Designing a minibinder for a DUF1444 family protein

The target is a DUF1444 family protein from Burkholderiales: MTDDLYRPQGLTLRVKHRRFIDALRLHGVPDEQLPVTAPLCGELLLSYAFEQPEQFVMATPPLLARAGVALADCQALALANFKGRFSAQLLRTGVHEGLVAVRTGGELEAVLLAFDGFWQHHVSSEIGRQTCVCAPRRDVLLIANLSVPGALQALQAEAARVFHASIDEHALSLQLMQWTPAGWQLAQTAAVDAA

The starting binder is: MKFRLNFGDDEEYVISYEDLREIVREFFRANGNIADFKDEDELWEAFKRVLKNNKWKLDSDKEEKRVFRVIIRIYLFFLEFR

Computed backbone of the complex, before any changes:
């Protein structure tokens, strides 16, 4: 019964705020028992989880070993498992002409930050090369086309609205990000309504 | 900083933050696959075993339950609900 829940085919990606790991460490969880993470951008991290019907169980080194997954293979496997289950659509938000939302149908839109080809090719082709991105919740991923006047301000306002309305565990970050050929980088804009 | 375990009693039982962190550390060392617990009773038995094995004696059942609730809160961090 539990053996089916911890199989390589069930490993997937999550995007988490670094405070998630910091809190576990603060409470005394040993480093070797922490969920496995990798850098993504600024305060956001990639993490891995075994998917279950009503929850995701964060993958730790012992749990990965039990599932027969080597740490070095973790990201590639999770990416492959996730990619086969979703497709991404770019949708107009109606909030501002330069503000676009991503939809996958799986309520895990933030995970697309990990998919380099989506940003390198699809977003560049459909929107443009000068964009700014924010993931205020695990299921909200917003893109501003910076060539459109006011789009950045609209991104900041809408992200803040979503973030502050989200007082649960699914709120992520107000950081602004820009895709480059070298990967994600933080935008130089600071726009946090609550401090 | 001290972690205070108080559930409305006038009596105050104090476990240091350092002792709390050590209990958590030893709990995870003994029970590395924390996601395998099927219910709270299994978590409780594992917690009590850790206290016994490390010769920690908390002053009361209330104090033990307060520390155990920290264990539960930490356990929930390993889960993300859909």
């Amino acid at each position: 019964m539990t053996d089916d829940l911890y199989r390589p085919q069930g490993l997937t990606l999550r995007v988490k705020h670094r405070r998630f790991i910091d809190a576990l460490r603060l409470h005394g969880v040993p480093d070797e028992q922490l969920p496995v993470t990798a850098p993504l951008c600024g305060e956001l991290l990639l993490s891995y989880a075994f998917e279950q019907p009503e929850q995701f169980v964060m993958a730790t080194p012992p749990l990965l070993a039990r599932a027969g997954v080597a740490l070095a293979d973790c990201q590639a496997l999770a990416l492959a498992n996730f990619k086969g289950r979703f497709s991404a659509q770019l949708l107009r938000t109606g909030v501002h002409e330069g503000l676009v939302a991503v939809r996958t149908g799986g309520e895990l839109e933030a995970v697309l930050l990990a998919f380099d080809g989506f940003w390198q090719h699809h977003v560049s082709s459909e929107i443009g090369r000068q964009t700014c991105v924010c993931a205020p919740r695990r299921d909200v991923l917003l893109i501003a086309n910076l060539s459109v006047p006011g789009a950045l301000q609209a991104l900041q306002a809408e992200a803040a609205r979503v973030f502050h309305a989200s007082i649960d565990e699914h709120a992520l970050s107000l950081q602004l990000m820009q895709w480059t050929p070298a990967g994600w980088q933080l935008a130089q804009t600071a726009a946090v309504d609550a401090a | 900083m001290k972690f205070r375990l108080n559930f409305g009693d006038d009596e105050e039982y104090v476990i240091s933050y350092e002792d709390l962190r050590e209990i958590v550390r030893e709990f995870f060392r003994a029970n590395g696959n924390i996601a395998d617990f099927k219910d709270e009773d299994e978590l409780w038995e594992a917690f009590k075993r850790v206290l016994k094995n490390n010769k920690w004696k908390l002053d009361s059942d209330k104090e033990e339950k307060r520390v155990f609730r920290v264990i539960i809160r930490i356990y929930l961090f390993f889960l993300e609900f859909r």

All structures and binding effects here are predicted by computation, not measured in a laboratory.

The binder's loop residue Ala35 grazes the target's Tyr6 and Val57, and its Phe81 makes a backbone hydrogen bond to the target's Arg138. Do methionine in place of Ala35 and leucine in place of Phe81 reduce predicted affinity? Yes, sharply. No reliable bound arrangement emerges, so contacts cannot explain the loss. The starting design remains the running best.

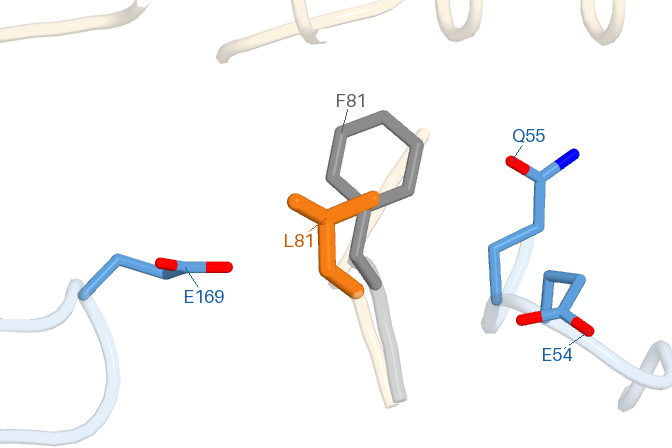
Leucine in place of Phe81 near the target's Glu54, Gln55 and Glu169, with the old side chain gray, the new one orange and target residues blue. In every panel, a dashed line is a polar contact in that particular model; some don't hold up in repeat predictions, and the text doesn't count them.

The binder's Asn33 brushes the target's Leu63 and Arg66, while its helical Phe77 rests on the target's Ala23 and Leu24. With aspartate in place of Asn33 and methionine in place of Phe77, do we lose affinity? No, predicted affinity is about the same, and the running best stays. Asp33 forms a salt bridge with the target's Arg66, and Met77 covers the same hydrophobic patch. Small packing gains and losses elsewhere may cancel.

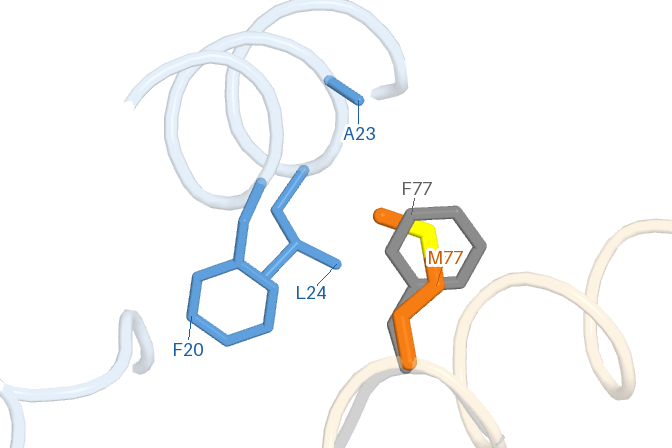
Methionine in place of Phe77, with the target's Phe20, Ala23 and Leu24.

The binder's Arg21 hydrogen-bonds to the backbone of the target's Arg25 and Leu26, and its terminal Arg82 pairs with the target's Glu51. Is my colleague right that asparagine in place of Arg21 and tyrosine in place of Arg82 make binding poorer? Yes, according to the prediction. Asn21 bonds only to the target's Leu26, and Tyr82 replaces the salt bridge with a hydrogen bond. Lost reach or lost charge could be responsible.

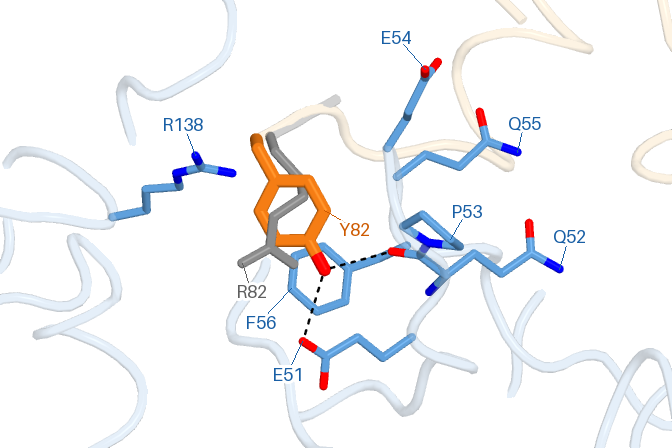
Tyrosine in place of Arg82, with the target's Glu51 through Phe56 and Arg138.

The binder's helical Val24 sits against the target's His27, Gly28 and Val29, and its Phe81 bonds to the target's Arg138. Do tryptophan in place of Val24 and asparagine in place of Phe81 weaken or strengthen the association? They greatly weaken it in the model. Asn81 adds hydrogen bonds to the target's Glu169 and His170, but Trp24 hardly reaches the target, and the binder's Tyr17 and Arg21 lose their bonds to the target's Leu26. The bulky ring may unseat this helix.

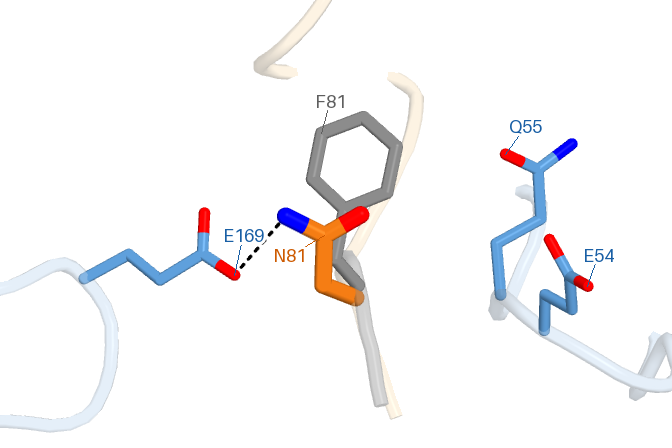
Asparagine in place of Phe81, with the target's Glu54, Gln55 and Glu169.

The binder's helical Phe28 lies across the target's Val29, Pro30 and Gln33, and its Ala35 skims the target's Tyr6 and Val57. What is your best estimate for lysine in place of Phe28 with phenylalanine in place of Ala35? Much weaker binding, by this estimate, with no dependable docking. Charge on a largely nonpolar patch could be the cause, as could crowding at binder position 35.

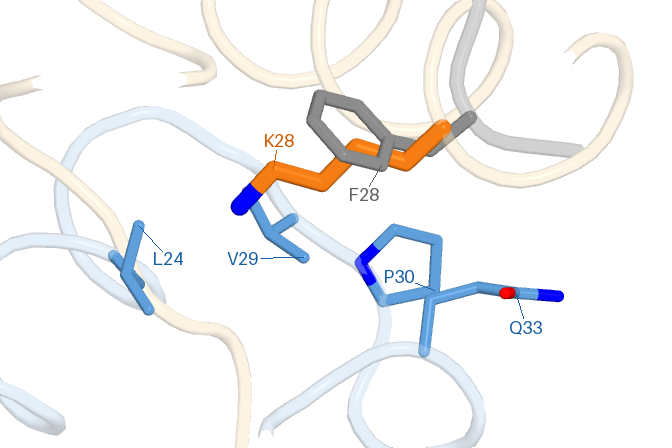
Lysine in place of Phe28, overlaid on the earlier design's pose, with the target's Leu24, Val29, Pro30 and Gln33.

The binder's loop residue Gly32 just meets the target's Gln33, and its strand residue Leu79 contacts the target's Gln55 and Val57. Do asparagine in place of Gly32 and valine in place of Leu79 reduce affinity? No, they raise predicted affinity, and both enter the running best. Asn32 brushes the target's Pro62, Val79 keeps only the Gln55 contact, and the binder's Phe28 and Asn33 gain hydrogen bonds to the target's Gln33 and Tyr6, respectively. Valine's preference for strands may help, or the loop may settle better.

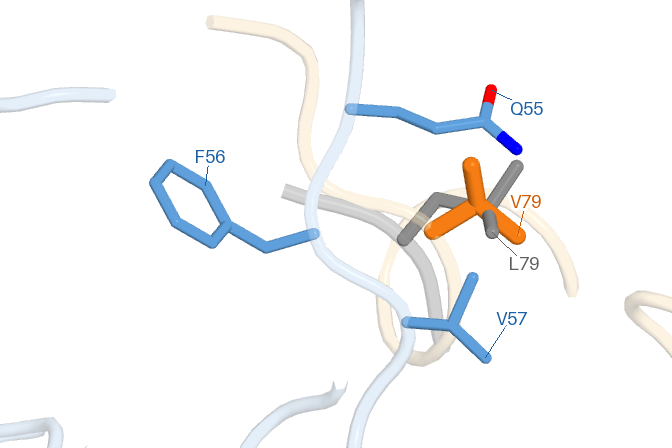
Valine in place of Leu79, with the target's Gln55, Phe56 and Val57.

The binder's Phe78 nestles against the target's Leu24, Pro35 and Thr60, and its Arg82 now pairs with the target's Glu51 and Glu107. With methionine in place of Phe78 and glutamate in place of Arg82, do we lose affinity? Yes, computed affinity falls. Met78 finds the target's Leu24 and Val29, but Glu82 gives up the salt bridges and puts negative charge beside the target's Glu51. Repulsion is a likely contributor.

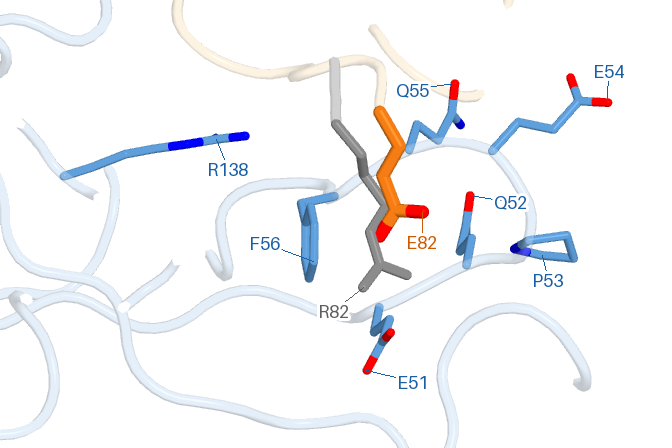
Glutamate in place of Arg82, with the target's Glu51 through Phe56 and Arg138.

The binder's Phe28 covers the target's Val29, Pro30 and Gln33, and its Phe78 both packs and bonds to the backbone of the target's Met58. Do leucine in place of Phe28 and valine in place of Phe78 make binding poorer, as my colleague thinks? No, predicted binding is comparable, and the running best stays. Leu28 still touches the target's Val29 and Gln33, while Val78 keeps only the backbone bond. Neither ring seems essential, perhaps because new contacts elsewhere compensate.

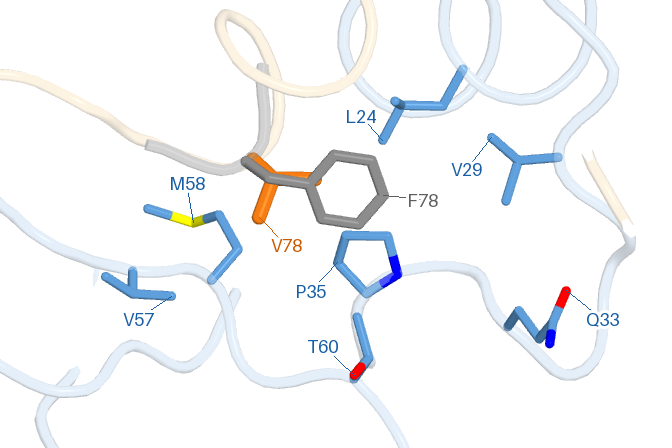
Valine in place of Phe78, with the target's Leu24, Val29, Pro35, Met58 and Thr60.

The binder's Arg21 grips the backbone of the target's Arg25 and Leu26, and its Arg82 holds the target's Glu51 and Glu107. Do proline in place of Arg21 and histidine in place of Arg82 weaken or strengthen the association? They weaken it drastically in the prediction, leaving no trustworthy complex. Proline may disrupt the helix, and histidine, mostly uncharged, would be a poor partner for glutamates.

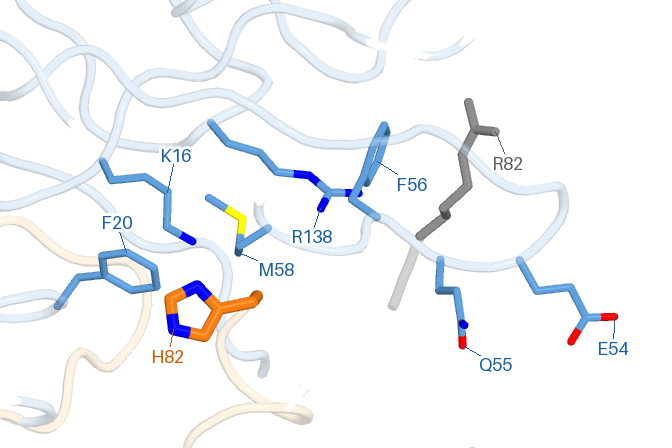
Histidine in place of Arg82, overlaid on the earlier design's pose, with target residues including Glu54, Gln55, Phe56 and Arg138.

The binder's Phe77 contacts the target's Phe20, Ala23 and Leu24, and its Phe78 contacts the target's Leu24, Pro35 and Thr60. How would you estimate binding with methionine in place of both Phe77 and Phe78? Stronger, by this estimate, and both edits join the running best. Met77 lies on the target's Phe20 and Leu24, and Met78 on its Leu24 and Val29, still bonding to its Met58. Flexible chains may fit this hydrophobic surface better together, though neither brought a gain with its earlier partner edit.

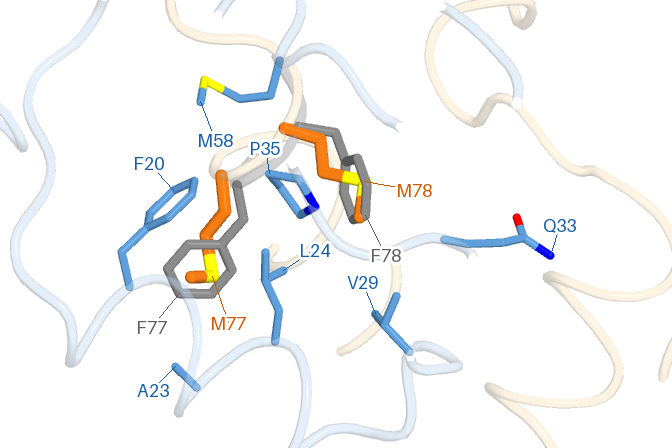
Methionine in place of Phe77 and Phe78, with the target's Phe20, Ala23, Leu24, Val29 and Met58.

The binder's Asn33 now hydrogen-bonds to the target's Tyr6 and touches its Leu63, while the binder's Ala35 rests on the target's Val57. Do aspartate in place of Asn33 and glycine in place of Ala35 reduce predicted affinity? Yes, they do. Asp33 turns to the target's Arg66, Gly35 trades its packing for a backbone bond to the target's Tyr6, and the binder's Phe28 loses some contact. The new polar links apparently cannot repay the lost packing.

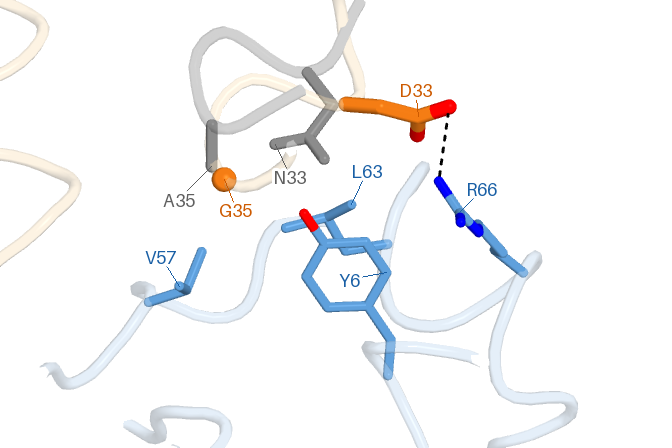
Aspartate in place of Asn33 and glycine in place of Ala35, with the target's Tyr6, Val57, Leu63 and Arg66.

The binder's Asn33 bonds to the target's Tyr6, and its Arg82 bridges the target's Glu51 and Glu107. With aspartate in place of Asn33 and lysine in place of Arg82, do we lose affinity? Yes, modelled affinity falls. Asp33 again swaps the target's Tyr6 for its Arg66, and Lys82 keeps the target's Glu51 but loses Glu107. Either change could matter.

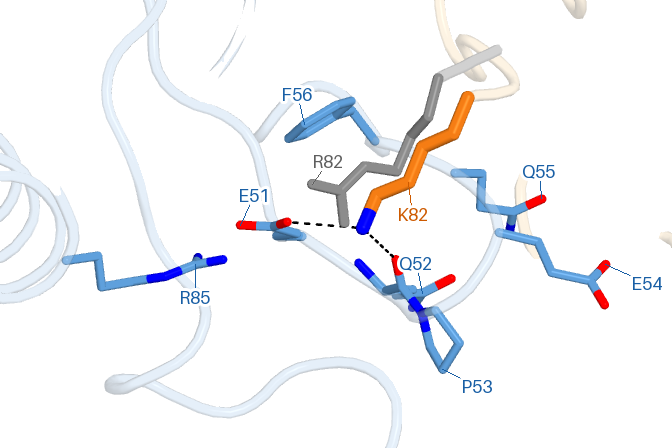
Lysine in place of Arg82, with the target's Glu51 through Phe56 and Arg85.

The binder's loop residue Ile15 has no lasting target contact, whereas its Arg82 engages the target's Glu51 and Glu107. Is my colleague right that valine in place of Ile15 and lysine in place of Arg82 make binding poorer? Yes, the prediction agrees. Val15 also stays clear of the target, and Lys82 again misses the target's Glu107. Arginine's broader charged head may suit this site better, though an effect of Val15 on the fold remains possible.

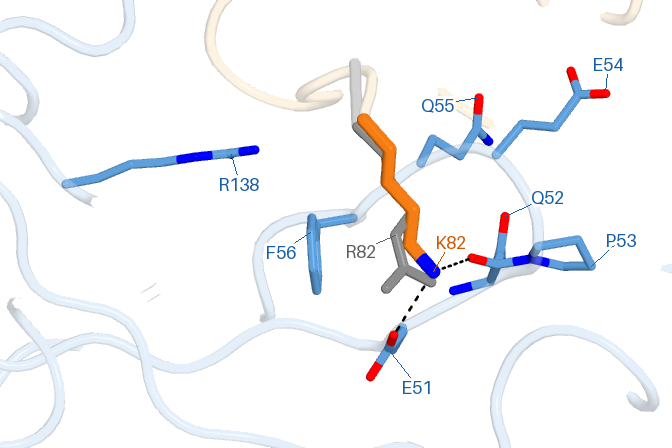
Lysine in place of Arg82, with the target's Glu51 through Phe56 and Arg138.

The binder's Phe81 now only skims the target's Glu54, Arg138, Glu169 and His170, beside the salt bridges of the binder's Arg82. Do proline in place of Phe81 and lysine in place of Arg82 weaken or strengthen the association? Neither, in the model, so the running best stays. Pro81 makes only light contact, and Lys82 still lacks the target's Glu107. Proline might compensate by stiffening the tail, but the contacts do not explain the result.

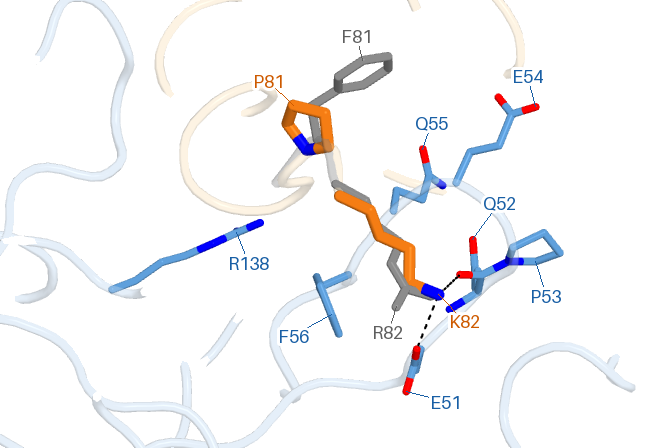
Proline in place of Phe81 and lysine in place of Arg82, with the target's Glu51 through Phe56 and Arg138.

The binder's Asn33 contacts the target's Tyr6 and Leu63, and its neighbor Ile34 has no steady target contact. What is your estimate for aspartate in place of Asn33 with proline in place of Ile34? Binding is predicted to be far weaker. Asp33 engages the target's Tyr6 and Arg66, and Pro34 meets its Val57 and Leu63, but the binder's Phe28 leaves the target's Val29 and Pro30. A reshaped loop may displace the adjoining helix.

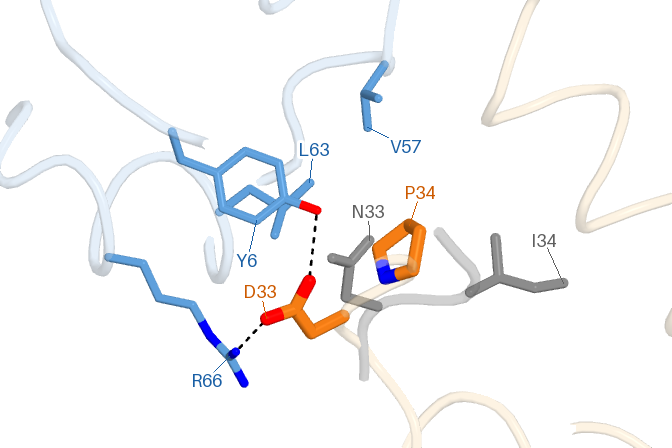
Aspartate in place of Asn33 and proline in place of Ile34, with the target's Tyr6, Val57, Leu63 and Arg66.

The binder's Asn33 bonds to the target's Tyr6, while its helical Leu76 makes no consistent target contact. Do aspartate in place of Asn33 and serine in place of Leu76 reduce affinity? Yes, predicted affinity drops. Asp33 loses that bond, and the binder's Asn32 and Ala35 slip off the target's Pro62 and Val57. Ser76 stays away from the target but may destabilize its own helix.

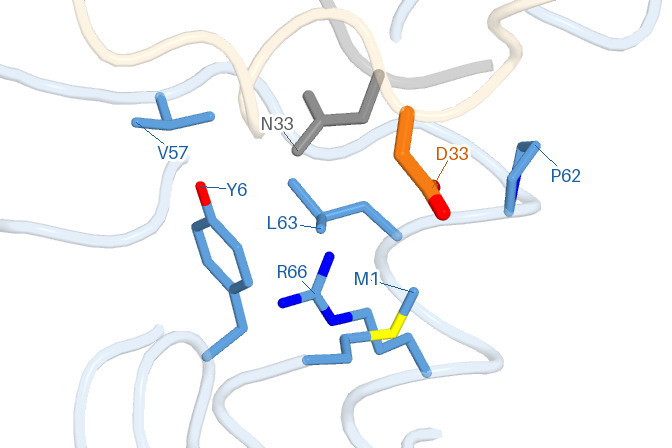
Aspartate in place of Asn33, with the target's Tyr6, Val57, Pro62, Leu63 and Arg66.

The best design overall carries Asn32, Met77, Met78 and Val79, and is predicted to bind far better than the start, with a confidently modelled interface: MKFRLNFGDDEEYVISYEDLREIVREFFRANNNIADFKDEDELWEAFKRVLKNNKWKLDSDKEEKRVFRVIIRIYLMMVEFR

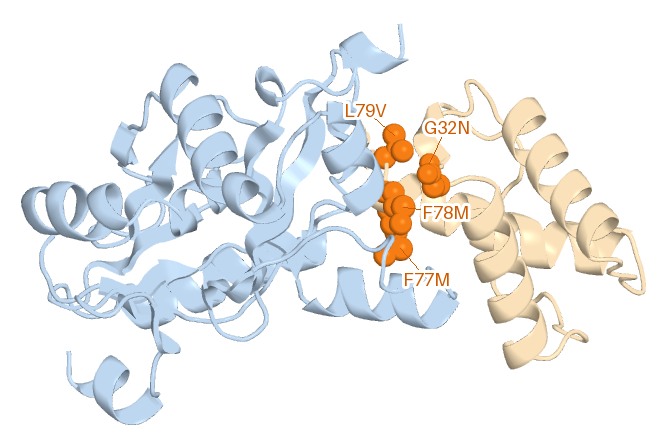
The final complex, with the target pale blue, the binder pale orange and side chains that differ from the start as orange spheres.

What does this target want from a binder? The predictions favor hydrophobic side chains at binder positions 24, 28, 74, 77 and 78, covering the target's surface from Phe20 to Pro30, with paired methionines at 77 and 78. The binder's Tyr17 and Arg21 supply hydrogen bonds to the backbone around the target's Leu26. Binder positions 78, 80 and 82 pair backbone to backbone with the target's Met58, Phe56 and Glu54, with valine suiting position 79. Charges should be complementary: the binder's Glu80 against the target's Arg14, Lys16 and Arg138, its Arg82 against the target's Glu51 and Glu107, and its Asp36 against the target's Arg66. In the binder's loop, the predictions favor asparagine at 32 and 33 and alanine at 35.

They argue against bulk at binder positions 24 and 35, proline at 21 or 34, lysine at 28 and loss of positive charge at 82, and aspartate at 33 never brings a predicted gain. Because every edit comes with a partner, each of these single-position lessons remains an inference.